Q: The target is an Rrf2 family transcriptional regulator from unclassified Chloroflexota, possibly a single domain of it: MRISTKGEYGIRAMLDLAHHYGEGYIQSSDIAERHQIPENYLCQLLITLRKAGLIRSRRGPQGGHMLSRPPEQISMAAVVIALEGPVAPMSCAQEGIVHDCHLGEACAVREVWLQITEATEKILEETSFRSLLQREKEGLAIRN

The starting binder is a nanobody, numbered sequentially along its chain: EVQLVESGGGLVQAGGSLRLSCVASGILIRDHILAWYRQPPGNERDWVATIETHVTYYADSVKGRFTVSRDNAKNTLYLQMNSLEPEDTATYYCWDLLNQIWGQGTLVTVSS

Here is the predicted structure of the unmutated complex.
Amino acid sequence: MRISTKGEYGIRAMLDLAHHYGEGYIQSSDIAERHQIPENYLCQLLITLRKAGLIRSRRGPQGGHMLSRPPEQISMAAVVIALEGPVAPMSCAQEGIVHDCHLGEACAVREVWLQITEATEKILEETSFRSLLQREKEGLAIRN
Amino acid sequence: EVQLVESGGGLVQAGGSLRLSCVASGILIRDHILAWYRQPPGNERDWVATIETHVTYYADSVKGRFTVSRDNAKNTLYLQMNSLEPEDTATYYCWDLLNQIWGQGTLVTVSS
Repeated sequence: MRISTKGEYGIRAMLDLAHHYGEGYIQSSDIAERHQIPENYLCQLLITLRKAGLIRSRRGPQGGHMLSRPPEQISMAAVVIALEGPVAPMSCAQEGIVHDCHLGEACAVREVWLQITEATEKILEETSFRSLLQREKEGLAIRN
Repeated sequence: EVQLVESGGGLVQAGGSLRLSCVASGILIRDHILAWYRQPPGNERDWVATIETHVTYYADSVKGRFTVSRDNAKNTLYLQMNSLEPEDTATYYCWDLLNQIWGQGTLVTVSS
């Protein structure tokens, strides 16, 4: 799995919304400024996250964005899959795909790709946005 | 070609139970992140429950009363709804995160 700029900026946006959970709707311009994300690009990421059911959005001067549910109920897996798609390194290692399996060379090598996919999914699923916020607090405390 | 079809909705009295099904075709749902949402009459679609490979999540309003599960052999997602309340009246939708597709919905009406 390879994380793109889309994934990186989207995770930063989700972390910002997690920090502000319970404070109402957050403007995209504020997120963009705090995290140094080009605002037009951020707006496209927020549309993707809203379609994935991970954020709620509201128009108007009192509008903006917020997490659709508490940070402890949003896994890093949900966000990564919404932004990047499948986490498998090869198409033949995607669980739940009915086709796209290569014969021969894929039999033995595919087993390795499946193991990597499963390990990646487990790490991402076990990592909630609540736990990411906690790790950030601990990292900042260590540096000071 | 890829479809999610909900069923099992209906009219039930408060305190009763229903089991919703969401059958997938054109994809295998094994190890997908799947969810149930509901849309009460005249309101926005609300999150109900999510099932991932190793964890499940529930909205506070349904926790302890609803159980999400899946049967990979039948390619089906389930929602067991117990101790139903009139506030649970809604159209219930299943959703697959990876493919970003919704089912067509099944109506649940809970009468007092």

A: All structures and binding outcomes here are predictions from computer models of the complex, not measurements.

Q: What happens with Glu52Asp, Tyr57Trp and Trp95Lys in the binder? In CDR2, Glu52 hydrogen-bonds to target Ser75 and lies against the like-charged Glu125, while Tyr57 touches target Gln73. In CDR3, Trp95 rests on target Ala52.

A: Predicted affinity decreases sharply. No reliable binding arrangement emerges, so the loss cannot be traced to one edit. The starting design remains the parent sequence, the best so far on which each trial builds.

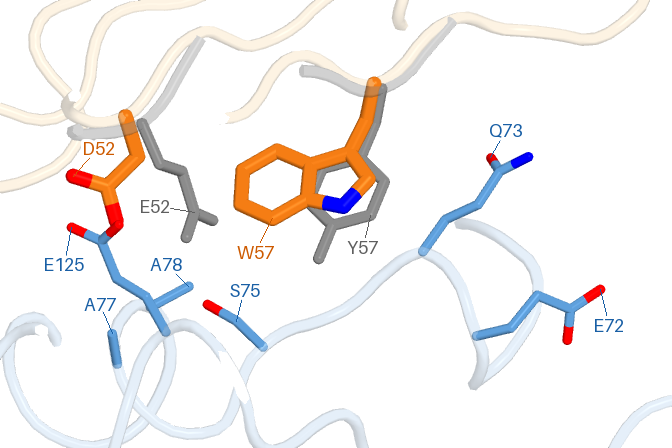
Tyr57Trp and Glu52Asp overlaid on the parent's pose near target Gln73, Ser75 and Glu125, with old side chains gray, new ones orange and target residues blue. Dashes in these pictures mark polar contacts in a single prediction; only those that persist from model to model count as bonds in the text.

Q: And Thr53Arg with His54Tyr in CDR2? Both old residues make backbone hydrogen bonds to target Glu125. Thr53 has a further hydrogen bond to it, and His54 leans on target Lys122.

A: This variant is predicted to bind much more tightly and becomes the parent sequence. Both backbone bonds persist. Arg53 trades the extra hydrogen bond for salt bridges to target Glu118 and Glu121, Tyr54 covers target Glu121 and Lys122, and binder Tyr57 now reaches target Ser75. Charge pairing and a broader ring could each suit this helix.

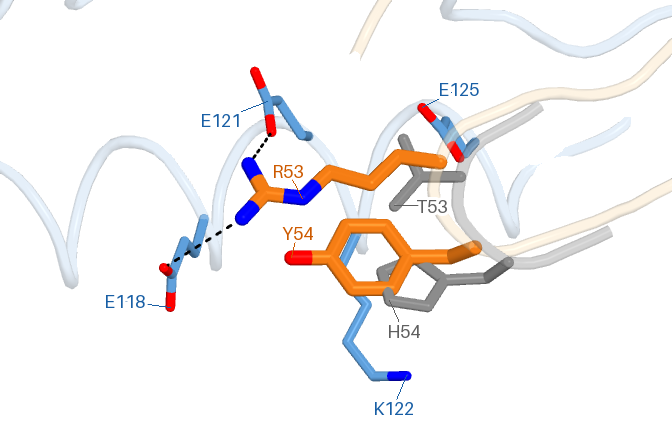
His54Tyr and Thr53Arg beside target Glu118, Glu121, Lys122 and Glu125.

Q: Binder Leu97 in CDR3 nestles against target Ala52, Ala78 and Ile81. What does Leu97Ile do?

A: Computed binding goes down. Ile97 keeps both alanines but exchanges target Ile81 for Ala82. Branching nearer the backbone probably fits this nonpolar patch less well.

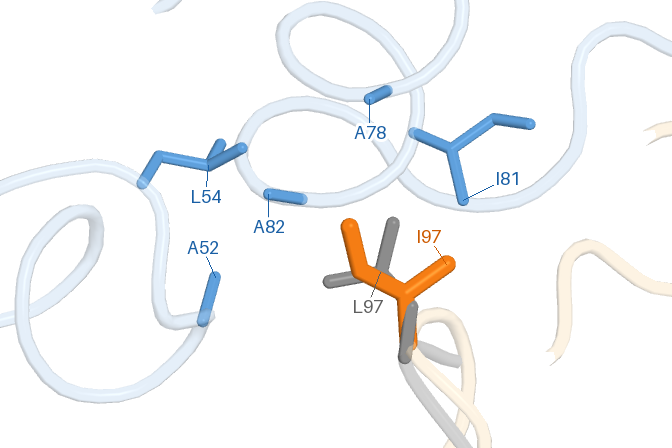
Leu97Ile among target Ala52, Ala78, Ile81 and Ala82.

Q: How about Glu52Arg, Tyr54Gly and Leu97Pro together? These alter the binder's contacts with target Ser75 and Glu125, with Glu121 and Lys122, and with the nonpolar patch, respectively.

A: The modelled interface deteriorates severely, and the nanobody has no dependable placement. Charge reversal, ring removal and a constrained backbone are each plausible causes.

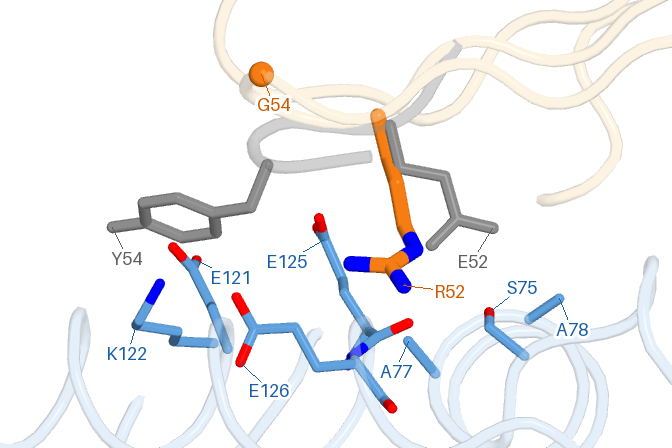
Glu52Arg and Tyr54Gly overlaid on the parent's pose near target Ser75, Glu121, Lys122 and Glu125.

Q: What about Tyr54His with Val55Gly? Binder Tyr54 lies across target Glu121 and Lys122, and Val55 touches target Glu125.

A: The pair is predicted to bind far more weakly, with an uncertain docking position. Histidine was compatible with docking in the starting design, so glycine may add to the damage by removing a contact and loosening CDR2.

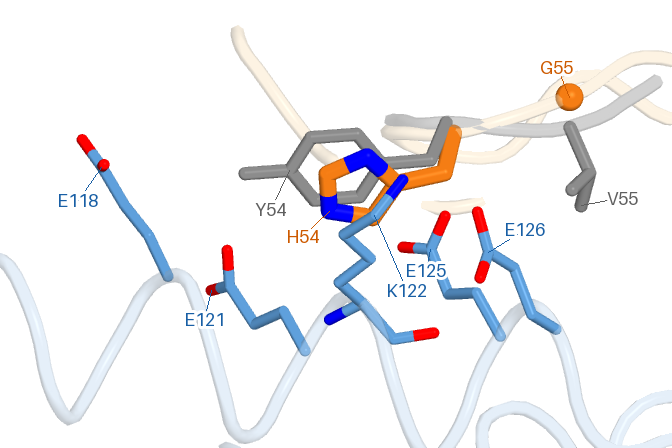
Tyr54His and Val55Gly overlaid on the parent's pose beside target Glu121, Lys122, Glu125 and Glu126.

Q: Next come Arg53Met, Tyr58Gln and Leu97Phe. Binder Arg53 pairs with target Glu118 and Glu121, Tyr58 makes a backbone hydrogen bond to target Gln73, and Leu97 sits on the nonpolar patch. What follows?

A: Predicted affinity decreases steeply, and no trustworthy complex forms. Methionine cannot make salt bridges and phenylalanine may crowd the patch, but this trial does not separate the effects.

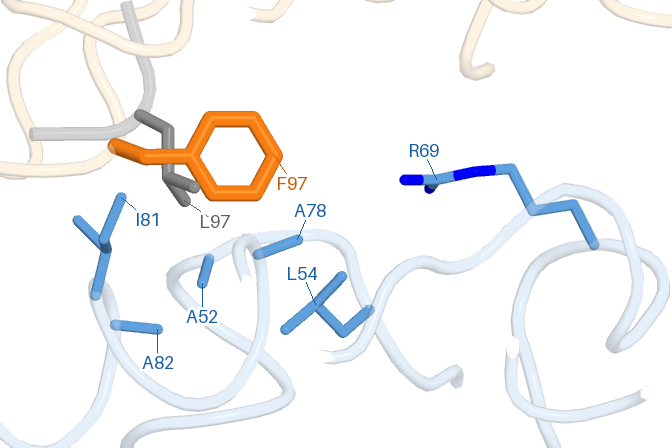
Leu97Phe near target Ala52, Ala78, Ile81 and Ala82.

Q: What comes of Arg53Thr with Asn99His? Binder Arg53 has those salt bridges, while Asn99 in CDR3 has no lasting target contact.

A: Computed binding is about unchanged, and the parent sequence stays. Thr53 loses the salt bridges, keeps the backbone bond and regains its extra hydrogen bond to target Glu125. His99 makes no stable contact. Unless it compensates indirectly, the salt bridges appear dispensable, pointing to Tyr54 as the main source of the earlier gain.

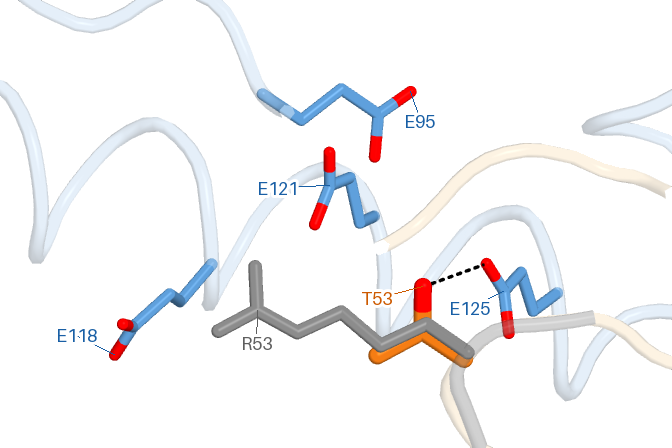
Arg53Thr near target Glu118, Glu121 and Glu125.

Q: And Ile33Leu, Thr50Ala and Tyr54Ile? Binder Ile33 in CDR1 meets target Ala77, Ala78 and Ile81, Thr50 in CDR2 grazes target Arg69, and Tyr54 covers target Glu121 and Lys122.

A: The modelled interface deteriorates greatly, leaving the binder's position unresolved. Losing the flat ring or reshaping the nonpolar contact could be responsible.

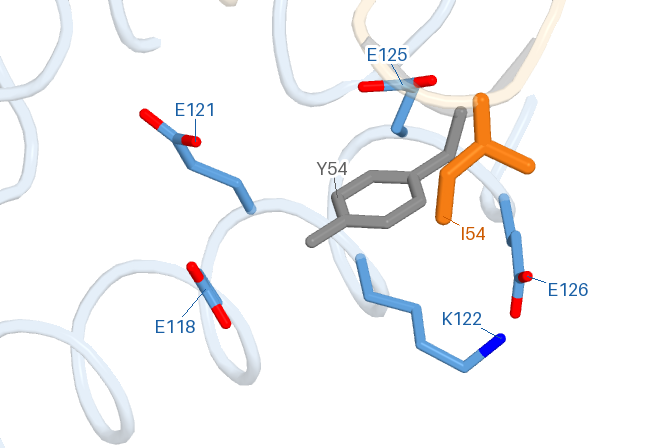
Tyr54Ile beside target Glu121, Lys122 and Glu125.

Q: What does Leu97Phe do alone, where the binder's leucine contacts target Ala52, Ala78 and Ile81?

A: Computed binding goes down sharply, without a convincing docked structure. This edit is enough to cause a large loss, probably because a rigid ring is too bulky here.

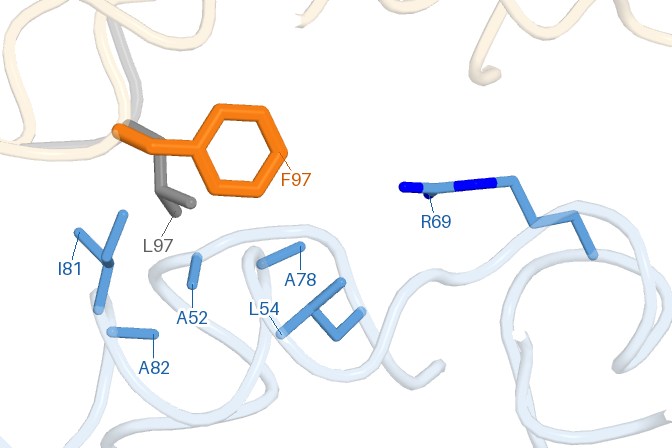
Leu97Phe with target Ala52, Leu54, Ala78, Ile81 and Ala82.

Q: How do Thr50Ser, Glu52Pro and Tyr58Leu fare? Binder Thr50 brushes target Arg69, Glu52 hydrogen-bonds to target Ser75 beside Glu125, and Tyr58 has its backbone bond to target Gln73.

A: Predicted affinity decreases substantially. Ser50 still only skims Arg69, Pro52 touches Glu125 but loses the Ser75 bond, and Leu58 hardly reaches Gln73. Binder Val55 gains contacts with target Glu125 and Glu126, but Leu98 leaves target Ile81 and Gly85, and Asp60 approaches the like-charged target Glu72. The lost hydrogen bonds may let the binder shift.

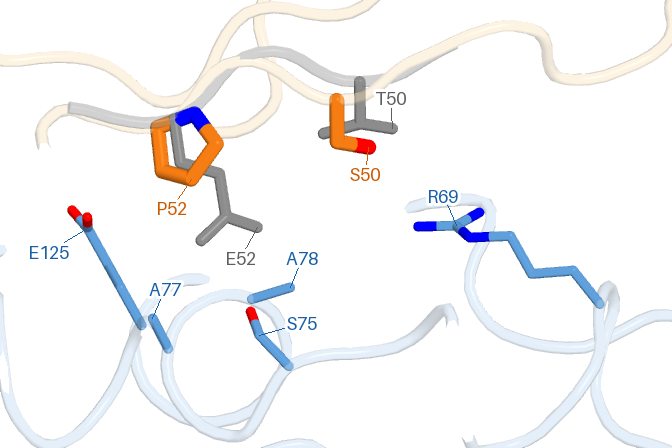
Glu52Pro and Thr50Ser near target Arg69, Ser75 and Glu125.

Q: What about Glu52Arg with Tyr54Lys? The binder's glutamate and tyrosine both sit by target Glu125, the former also contacting Ser75 and the latter Glu121 and Lys122.

A: The variant is predicted to bind much more weakly and finds no well-defined orientation. Positive charge might seem to suit these glutamates, but it apparently cannot replace what the old side chains supply.

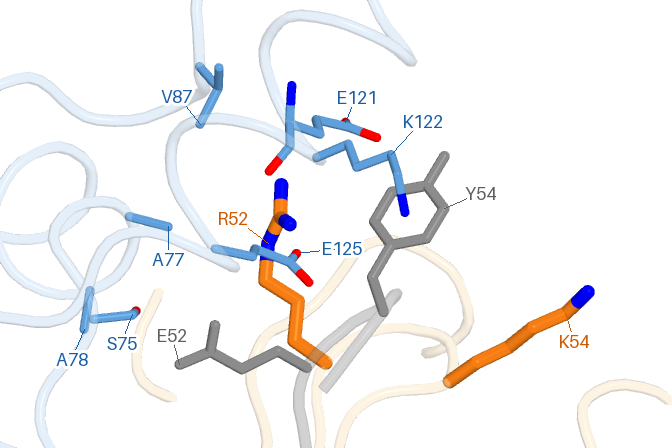
Glu52Arg and Tyr54Lys overlaid on the parent's pose near target Ser75, Glu121, Lys122 and Glu125.

Q: And Leu97Pro alone, at the binder's contact with target Ala52, Ala78 and Ile81?

A: The modelled interface deteriorates drastically, with no credible placement. Proline has less reach and may distort CDR3. Together with isoleucine and phenylalanine, it suggests that the patch needs leucine's shape as well as its nonpolar character.

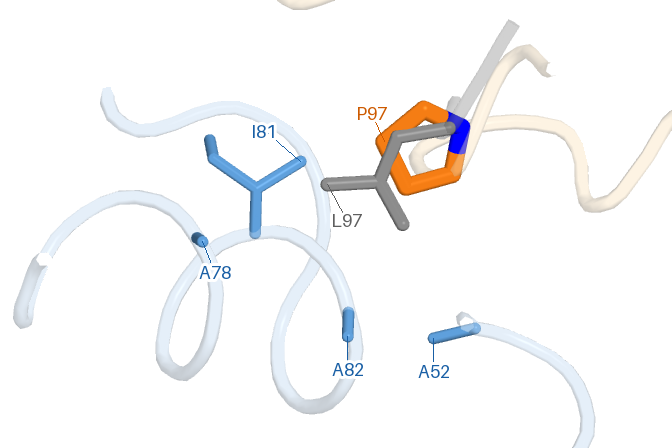
Leu97Pro beside target Ala52, Ala78, Ile81 and Ala82.

Q: What does Tyr54Lys do by itself, replacing the binder ring that lies over target Glu121 and Lys122?

A: Computed binding goes down a long way. Lys54 retains the backbone bond to target Glu125 but loses both of the ring's contacts. Binder Tyr57 also leaves target Ser75, and Tyr58 loses its bond to target Gln73. The ring probably steadies the whole loop, and lysine may be repelled by target Lys122.

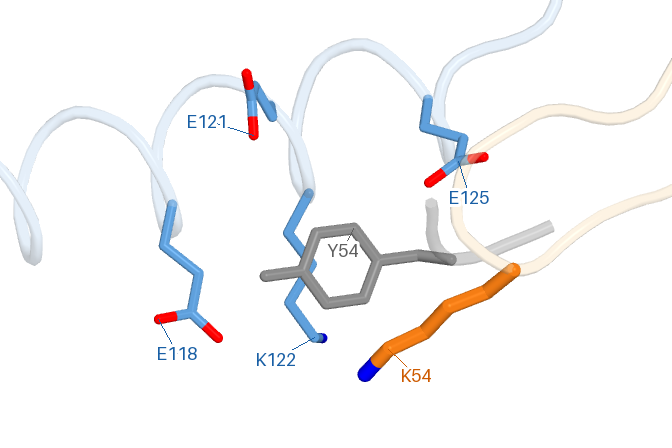
Tyr54Lys near target Glu121, Lys122 and Glu125.

Q: How about Glu52Asp with Leu98Ile? Binder Glu52 bonds to target Ser75, and Leu98 in CDR3 rests against target Ile81, Gly85 and Pro86.

A: Predicted affinity decreases heavily, and the docking is unreliable. Aspartate may fall short of Ser75, or isoleucine may fit poorly. Either edit could account for it.

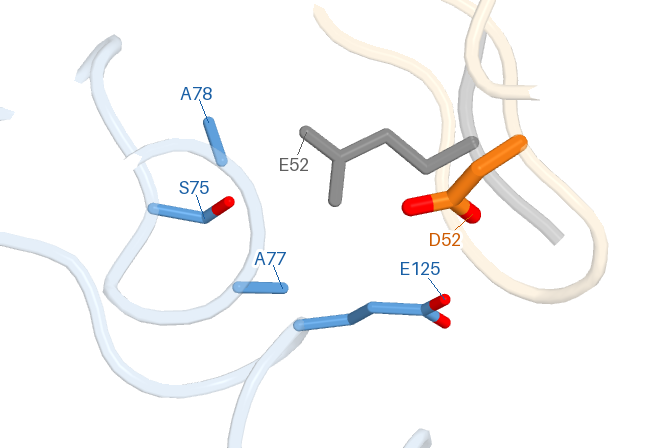
Glu52Asp near target Ser75, Ala77, Ala78 and Glu125.

Q: What happens with Leu98Met, at that same binder contact with target Ile81, Gly85 and Pro86?

A: It is predicted to bind more weakly. Met98 holds only Ile81, which binder Ile33 no longer touches. Leucine's forked tip likely covers this surface better than an unbranched chain.

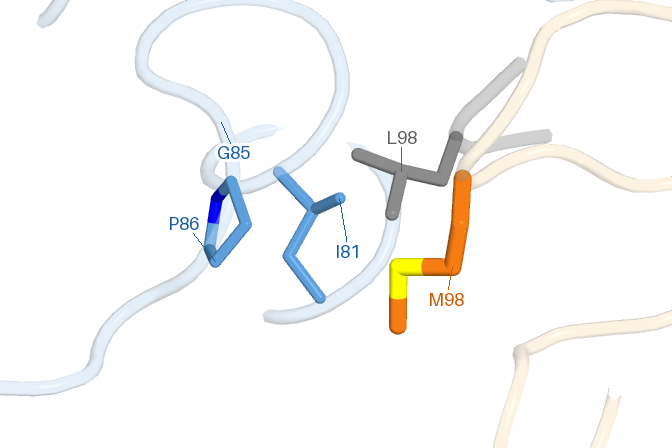
Leu98Met beside target Ile81, Gly85 and Pro86.

Q: Binder Ile29 in CDR1 has no persistent contact with the target. What does Ile29Val do?

A: The modelled interface improves, and this becomes the parent sequence. Val29 makes no steady contact either. Elsewhere, binder Arg53 gains a salt bridge to target Glu95, Val55 reaches target Glu126, and Asp60 hydrogen-bonds to target Gln73. The smaller residue may let the loops settle differently, though its own contacts offer no explanation.

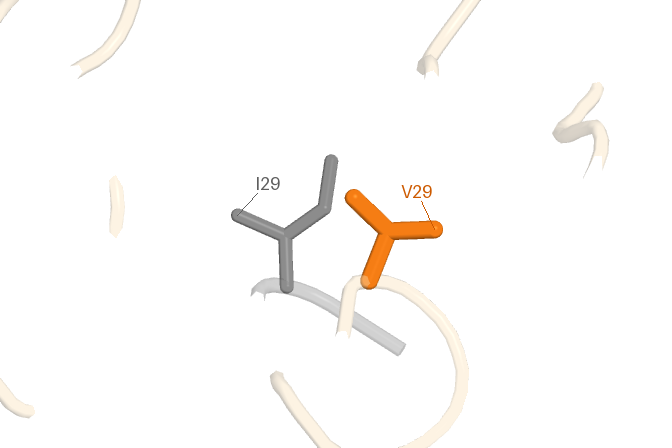
Ile29Val, with no target residue close enough to be drawn.

Q: And Asp31Asn, Thr50Gln and Tyr57Phe? Binder Asp31 in CDR1 presses against the like-charged target Glu95, and Thr50 just reaches target Arg69. Tyr57 now touches target Gln73 and Ser75 and hydrogen-bonds to the backbone of Glu125.

A: Predicted affinity increases, and all three edits are kept. Asn31 stays against Glu95 without the negative charge, Gln50 hydrogen-bonds to Arg69, and Phe57 keeps Gln73 and Ser75 while giving up the Glu125 bond. Less repulsion and a longer polar reach plausibly help, but no edit is tested alone.

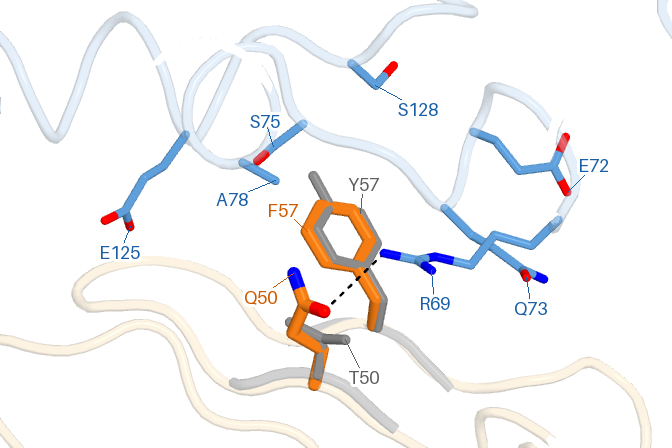
Tyr57Phe and Thr50Gln near target Arg69, Gln73, Ser75 and Glu125.

Q: Which design is best overall?

A: The one carrying Ile29Val, Asp31Asn, Thr50Gln, Thr53Arg, His54Tyr and Tyr57Phe. It has a confidently modelled interface and is predicted to bind far more tightly than the starting design: EVQLVESGGGLVQAGGSLRLSCVASGILVRNHILAWYRQPPGNERDWVAQIERYVTFYADSVKGRFTVSRDNAKNTLYLQMNSLEPEDTATYYCWDLLNQIWGQGTLVTVSS

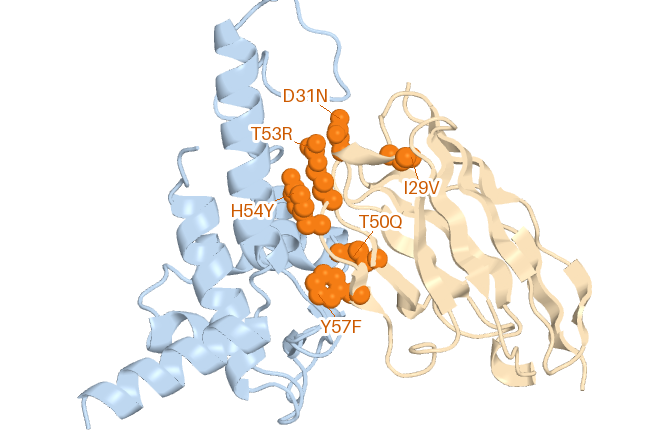
The whole final complex, with the target pale blue, the binder pale orange and side chains that differ from the start as orange spheres.

Q: What does this target want from a binder?

A: The predictions favor closely fitting nonpolar side chains around target Ala52, Ala78, Ile81 and Pro86. Leucine is preferred at binder positions 97 and 98, flanked by Ile33 and Trp95. On the helix bearing target Glu121 and Lys122, they favor tyrosine at binder position 54, with CDR2 backbone bonds to target Glu125. Position 53 appears to accept arginine or threonine.

Around target Arg69, Gln73 and Ser75, the best model uses binder Gln50, Glu52, Phe57 and Tyr58, while Arg30 and neutral Asn31 face target Glu95. Support for these is less direct, since none changes alone. Valine at binder position 29 is favored despite making no steady contact.

The predictions argue against isoleucine, phenylalanine or proline at binder position 97, methionine at 98 and lysine at 54. Replacing binder Glu52 also looks risky despite the nearby negative charge: every variant that does so is predicted to bind far more weakly, although each carries other edits too.